Substitutions in a nanobody designed against a RelE/ParE family toxin

The target was a type II toxin-antitoxin system RelE/ParE family toxin from Flavobacteriales.

Target sequence: MFEINILLRAELEVDEIAEYYESLSNGLGTKFFNEYQKYVDTLNTFPFFEEKYNIVRTLSLKKFPYTIHFTVDEINKIVTVYAVTSNYQNPNTTRIKL

Starting nanobody (VHH), numbered sequentially along the chain: EVQLVESGGGLVQPGGSLRLSCAASGRTSSIYTMAWFRQAPGQEREFVAGIGLSGRIKLYADSVRGRFTNSRDNSKNTLYLQMNSLRAEDTAVYYCAASTGKSYLLMHREERYDYWGQGTLVTVSS

Predicted structure:
């Protein structure tokens, strides 16, 4: 089992995305929150998704075009969630610098 | 229906450590997310740390990440905040908060918390 530390920037990004979807349709922001939480929860038990750049791994949501960026410290059993970014943005602008 | 009582505040020198506790009583089985907030004199109350029901999902304010450790013991219905490397800027009344919503989203926002303690004072001074 892994501990998950969410950086405040990622939480703020999720908040902004949910506000965006809620502005499009009542309840859509909540659906985004639920999908995001579902995917973050899987990192407690299975965080071993492919490293996409440096030591950063990504996990894309199924129902929304957004990607979770995170790292895994296997020794200490810690996942750190750094960012949540749109799949429509250029990877060079969405990749985090550790 | 849920009461929260903070303890462990006090006077400490810069660089020192303190451990805060927040004991929950009443309908504690309904509590999902818990958090610490703090308020310095003349400032708005600000988020410090949040933790989900399992104790494994955590969020920290940037100003405390790496120095503070949030944890909970569900068998004792108690939330803890280990504060290390304390600075003068950490001086504040620290509040415990709890939410019954079954989500750990938006842990940093005051309005999601249904129950609040009365606070415990932490003073960091040479």
């Amino acid at each position: 089992m892994f501990e998950i530390n969410i950086l405040l920037r990622a939480e703020l990004e999720v908040d902004e995305i949910a506000e965006y979807y809620e502005s499009l349709s009542n309840g859509l922001g909540t659906k985004f929150f639920n999908e995001y939480q579902k995917y973050v929860d899987t990192l407690n038990t299975f965080p071993f998704f492919e490293e996409k750049y440096n030591i950063v791994r990504t996990l894309s949501l199924k129902k929304f075009p957004y990607t979770i960026h995170f790292t895994v410290d296997e020794i200490n059993k810690i996942v750190t969630v750094y960012a949540v970014t749109s799949n429509y943005q250029n990877p060079n602008t969405t990749r985090i610098k550790l | 229906e849920v009461q929260l009582v903070e303890s462990g505040g006090g006077l400490v020198q810069p660089g020192g450590s303190l451990r805060l506790s927040c004991a929950a009583s009443g309908r504690t089985s309904s509590i999902y997310t818990m958090a610490w907030f703090r308020q310095a004199p003349g400032q708005e109350r600000e988020f410090v740390a949040g933790i989900g029901l399992s104790g494994r999902i955590k969020l920290y304010a940037d100003s405390v990440r790496g120095r503070f450790t949030n944890s909970r013991d569900n068998s004792k219905n108690t939330l803890y905040l280990q504060m290390n490397s304390l600075r003068a800027e950490d001086t504040a009344v620290y509040y415990c908060a709890a939410s019954t919503g079954k989500s750990y989203l938006l842990m940093h926002r005051e309005e999601r918390y249904d129950y609040w303690g009365q606070g415990t004072l932490v003073t960091v001074s040479s």

All structures were computed, and every binding outcome was inferred from them rather than measured.

The first trial examined K58->L/S103->R in the binder, and the predicted call was essentially no change in binding. In CDR2, L58 gave up the lysine's salt bridge to target E3 but still lay against that residue and kept the backbone hydrogen bonds to target I4 and I6. In CDR3, R103 lost the serine's hydrogen bond to target Q37. These losses were either minor or offset, and the starting design remained the parent sequence, the one on which further substitutions were made.

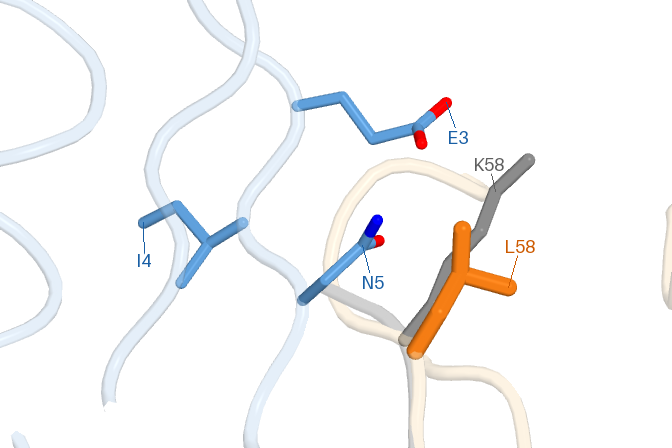
Binder K58->L near target E3, I4 and N5, with the old side chain in gray, the new one in orange and target residues in blue. Only one of the repeated predictions is pictured each time, with dashes for its possible hydrogen bonds; the text follows the consensus of the predictions, so the two can differ.

The modelled interaction between the target and the L59->I/Y104->S variant suffered. I59 touched target I6, L8 and E11 as the leucine had. Y104, however, had rested against target Q37 and D41 and hydrogen-bonded to both, whereas the short serine hardly reached the target. Position 104 was therefore the likelier cause, although the substitutions were not separated.

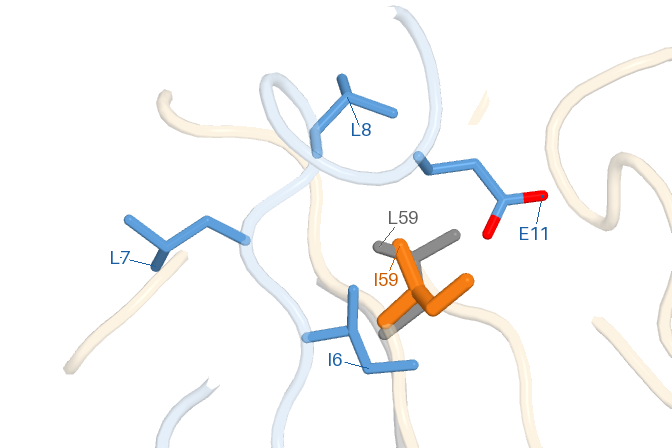
Binder L59->I beside target I6, L7, L8 and E11.

In the S103->A variant, the predicted association with the target was weaker than in the parent sequence. Removing the hydroxyl eliminated the hydrogen bond to target Q37. That was at most a partial explanation, since the same bond had disappeared in the first trial at no net cost.

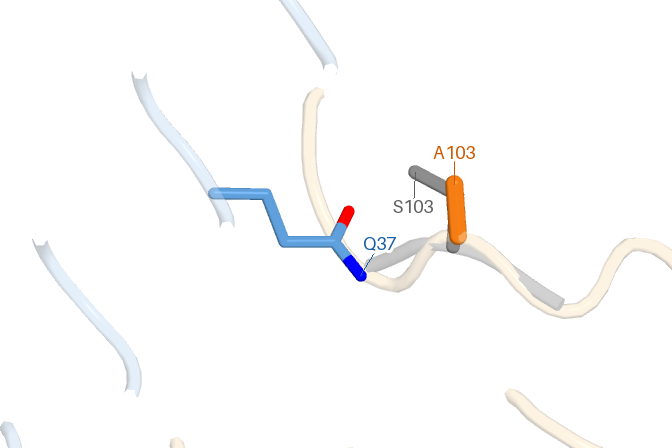
Binder S103->A next to target Q37.

For R56->M/Y104->R, the call was that predicted binding went up. M56 kept the backbone hydrogen bond to target I4 and lay along target M1, F2 and E3, where the arginine had covered only M1. R104 stayed against target Q37 and replaced the tyrosine's hydrogen bond to target D41 with a salt bridge. Either the broader packing or the charge pairing could have outweighed the contacts lost elsewhere, those of binder S103, L105 and L106 with target Q37, Y36 and F33, respectively. Both substitutions were carried forward.

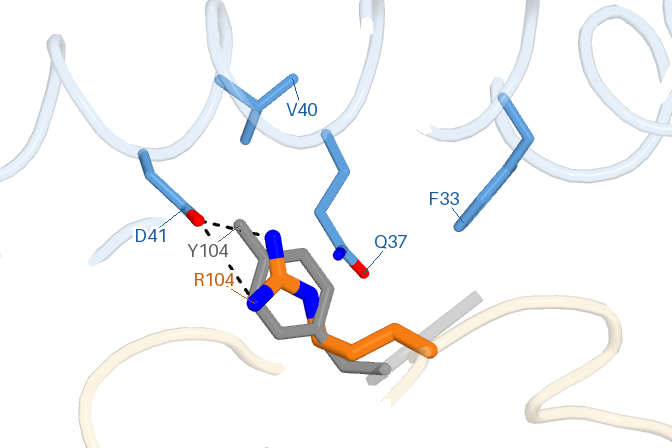
Binder Y104->R with target F33, Q37, V40 and D41.

The next trial examined L106->R, which was predicted to enhance binding. The leucine had leaned on target D15 with nothing to offer its charge. Arginine kept that contact, formed salt bridges with target D15 and E19, a helical turn apart, and made a backbone hydrogen bond to target E11. Binder H108 also engaged target E11, and framework residue D62 met target L8. A long, positive side chain appeared to suit this acidic face of the helix, and R106 entered the parent sequence.

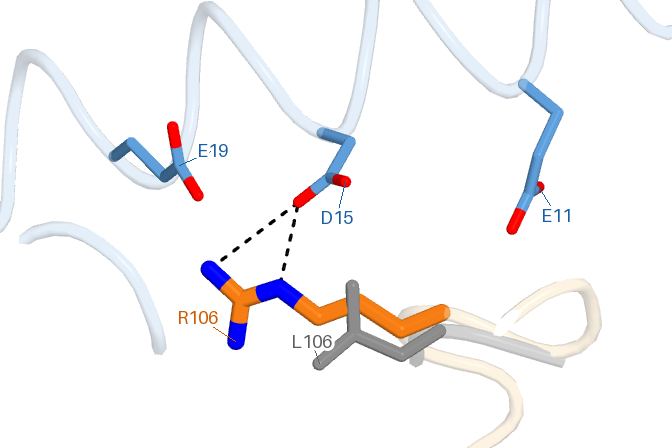
Binder L106->R facing target E11, D15 and E19.

The computed interaction between the target and the S103->H/R109->N variant deteriorated. H103 settled against target F33, which the serine had only grazed. N109, shorter than arginine and uncharged, lost the salt bridges to target D15 and E19, and binder R106 lost its bridges to the same pair. The loss of this charge network probably outweighed the new aromatic contact.

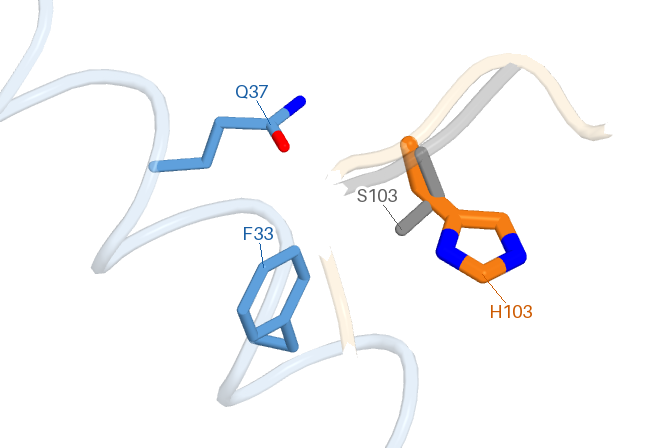
Binder S103->H near target F33 and Q37.

In the R104->N variant, binding was predicted to be weaker than in the parent sequence. The arginine had lain against target Q37, hydrogen-bonded to it through the backbone and paired with target D41. Asparagine preserved none of this. As a lone substitution, it suggested that position 104 depended on reach, positive charge or both.

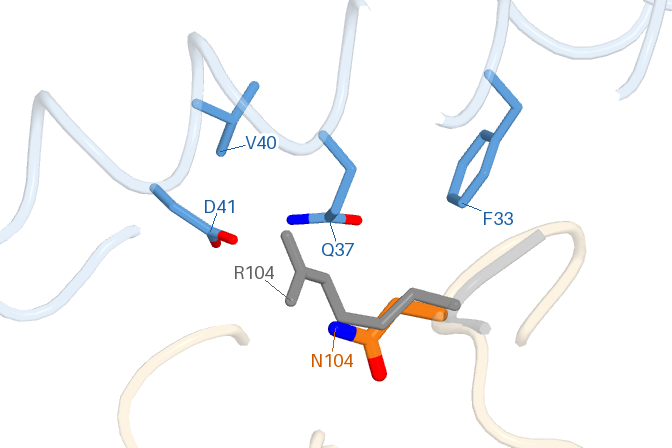
Binder R104->N with target F33, Q37, V40 and D41.

The call for I57->E was that predicted binding fell sharply. The isoleucine had made a nonpolar contact with target I4. Glutamate instead touched target I6 and hydrogen-bonded to target Q37, but brought its negative charge close to target D41. The hydrogen bonds from binder R104 to target Q37 and from binder H108 to target E11 also disappeared. Charge repulsion and the loss of a close hydrophobic fit were both plausible causes.

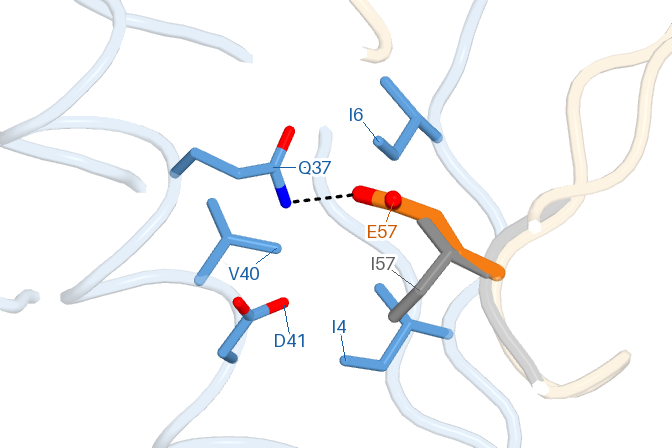
Binder I57->E among target I4, I6, Q37, V40 and D41.

A trial of G101->S/L105->F returned a prediction of enhanced binding. Neither glycine nor serine at position 101 made a lasting contact with the target. The leucine at 105 had touched target F33, while the larger phenylalanine spanned both F33 and A18. Fuller coverage of this nonpolar patch was the likelier reason, though an indirect effect of S101 on the loop could not be excluded. The parent sequence took on both substitutions.

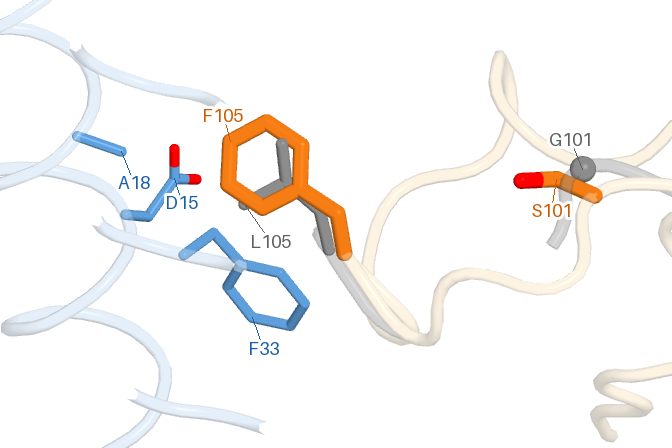
Binder G101->S/L105->F with target D15, A18 and F33.

The modelled interaction between the target and the I57->R/L59->A variant suffered heavily. R57 left target I4 for I6, forming a salt bridge with target E11 and a hydrogen bond with target Q37. A59 was too small to maintain the leucine's packing against target I6, L8 and E11. Binder Y60 gained backbone hydrogen bonds to the target, but binder R104 and M107 lost theirs to target Q37 and E11. The new polar contacts apparently competed with existing ones and did not make up for the lost hydrophobic packing.

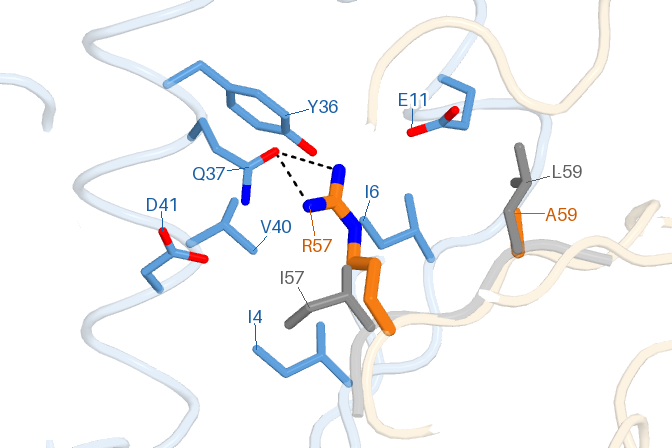
Binder I57->R/L59->A among target I4, I6, E11, Q37 and their neighbours.

In the L59->A/R104->S variant, the expected hold on the target was weaker than in the parent sequence. A59 retained contact with target E11 but not with I6 or L8. S104 lost the salt bridge to target D41 and only brushed target Q37. Each substitution shortened a side chain that had been in contact, and either could have contributed.

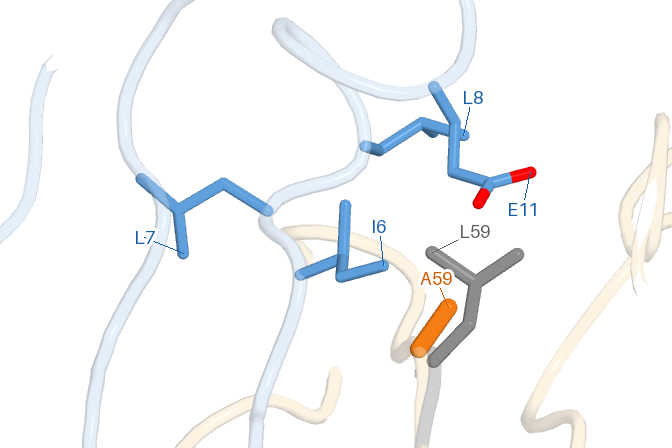
Binder L59->A beside target I6, L7, L8 and E11.

For K58->H/R104->I, predicted binding was down. H58 kept the backbone pairing with target I4 and I6 but exchanged the salt bridge to target E3 for a hydrogen bond. I104 sat against target F33 and Q37, without the arginine's polar links to target Q37 and D41. Because the E3 bridge had seemed dispensable in the first trial, the result pointed more to position 104, where nonpolar packing alone seemed insufficient.

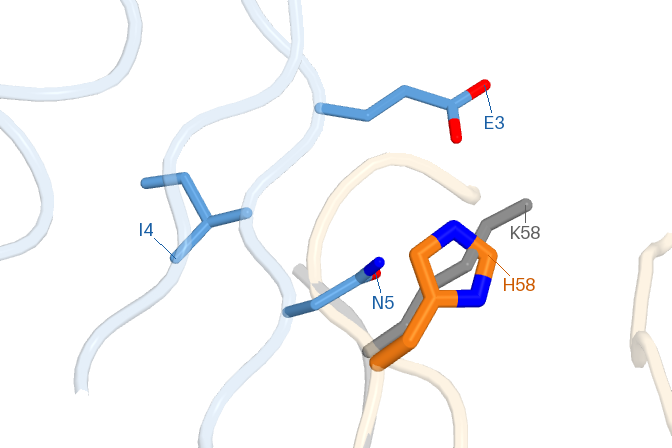
Binder K58->H near target E3, I4 and N5.

The I57->Y/F105->E trial gave a prediction of greatly reduced binding. Y57 still touched target I4, while E105 kept contact with target F33 and lost A18. The binder shifted on the target, and binder R104 and H108 lost their hydrogen bonds to target Q37 and E11. Extra bulk at 57 could have caused this, as could a carboxylate placed on a nonpolar patch beside the target's acidic helix.

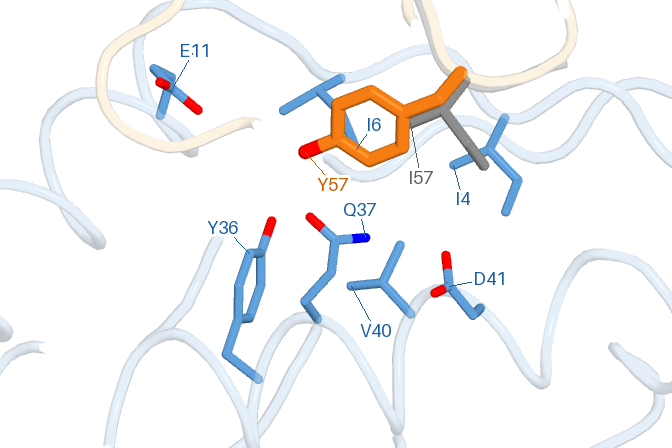
Binder I57->Y among target I4, I6, Y36, Q37, V40 and their neighbours.

The predicted interaction between the target and the I57->L/F105->L variant worsened. L57 touched target I6 as well as I4, and L105 reached target A18 and F33 as the phenylalanine had, so the contacts did not explain the result. It was consistent with a preference for the aromatic ring at 105, but the altered branching at 57 could also have mattered.

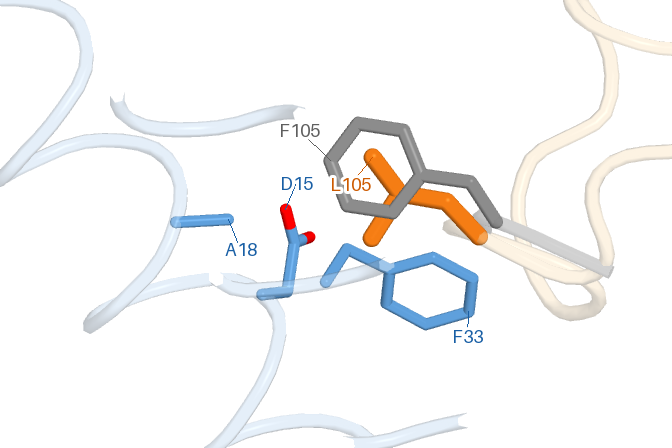
Binder F105->L with target D15, A18 and F33.

In the M56->G variant, computed binding was weaker than in the parent sequence. The backbone hydrogen bond to target I4 survived, but the packing along target M1, F2 and E3 vanished with the side chain. The methionine thus appeared to contribute in its own right, although the flexibility of glycine may have added to the cost.

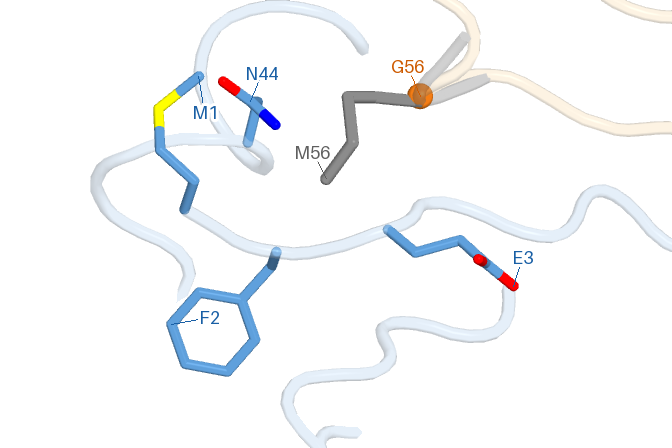
Binder M56->G near target M1, F2, E3 and N44.

The call for F105->I was that modelled binding went down. Isoleucine stayed on target F33 but did not reach A18. Binder H108 lost its hydrogen bond to target E11, while the backbone of binder R106 gained one. Hydrophobicity alone was apparently not enough at 105, where the broad, flat ring seemed to fit better than either aliphatic side chain.

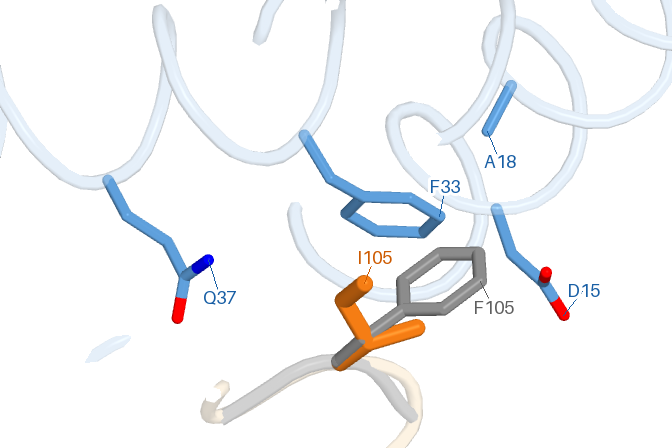
Binder F105->I with target D15, A18, F33 and Q37.

When R106->H/R109->Q was examined, the prediction was a large reduction in binding. Both arginines had formed salt bridges with target D15 and E19, and their shorter, largely neutral replacements scarcely met the helix. Binder M107 and H108 also lost their hydrogen bonds to target E11. The result supported charge pairing as an anchor for CDR3, without dividing the effect between the two positions.

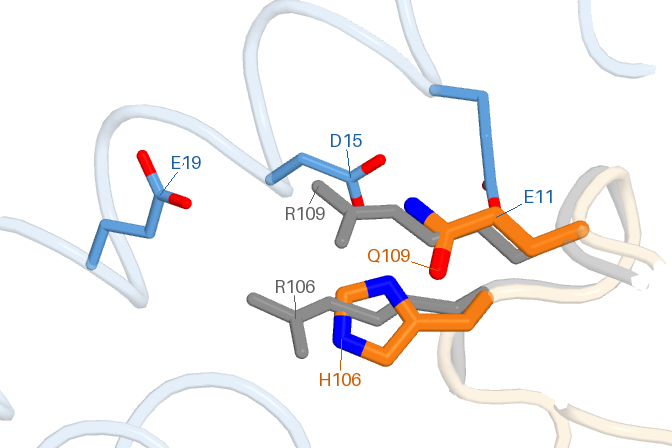
Binder R106->H/R109->Q facing target E11, D15 and E19.

The modelled interaction between the target and the L59->R/R109->K variant suffered severely. R59 gained a salt bridge to target E11 but lost the leucine's contact with target L8. K109, although still positive, held neither of the arginine's bridges to target D15 and E19, and binder H108 came away from target D15. Position 109 may have needed arginine's longer reach and forked guanidinium group, and a charge at 59 may have fitted poorly among nonpolar neighbours. The trial did not distinguish these explanations.

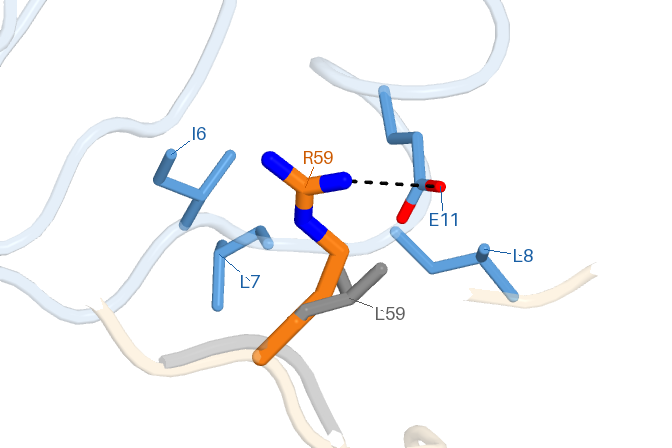
Binder L59->R beside target I6, L7, L8 and E11.

The best design overall carried R56->M/G101->S/Y104->R/L105->F/L106->R. It was predicted to bind far better than the starting nanobody, and its interface was modelled with confidence.

Final sequence: EVQLVESGGGLVQPGGSLRLSCAASGRTSSIYTMAWFRQAPGQEREFVAGIGLSGMIKLYADSVRGRFTNSRDNSKNTLYLQMNSLRAEDTAVYYCAASTSKSRFRMHREERYDYWGQGTLVTVSS

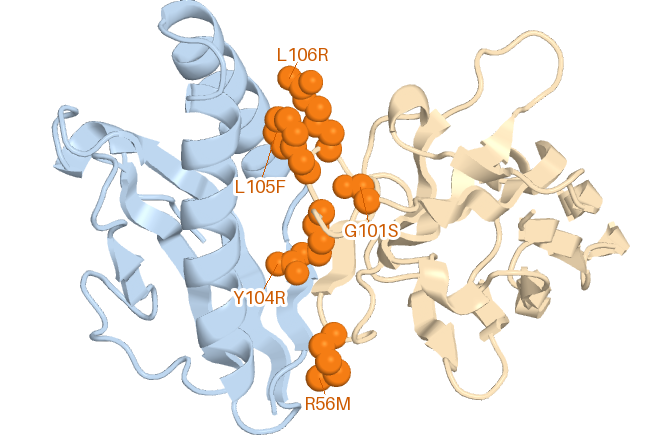
The whole final complex, with the target in pale blue, the binder in pale orange and the side chains that differ from the start as orange spheres.

Taken together, the predictions favored a binder whose CDR2 paired with the target's N-terminal strand, through backbone hydrogen bonds from positions 56 and 58 to target I4 and I6, and surrounded that pairing with nonpolar side chains. These were a long methionine at 56 over target M1 to E3, an isoleucine at 57 against target I4, and a leucine at 59 against target I6, L8 and E11. The side chain at 58 appeared less important. In CDR3, they favored arginine at 104 to reach target D41, an aromatic ring at 105 across target A18 and F33, and arginines at 106 and 109 to pair with target D15 and E19, with binder M107 and H108 hydrogen-bonding to target E11.

The predictions argued against an acidic residue at 57, removal of the side chain at 56, short or purely nonpolar residues at 104, and loss of the ring at 105. On the less direct evidence of paired substitutions, they also disfavored bulky residues at 57, small or charged residues at 59, an acid at 105, and replacement of the arginines facing the acidic helix, even by lysine at 109.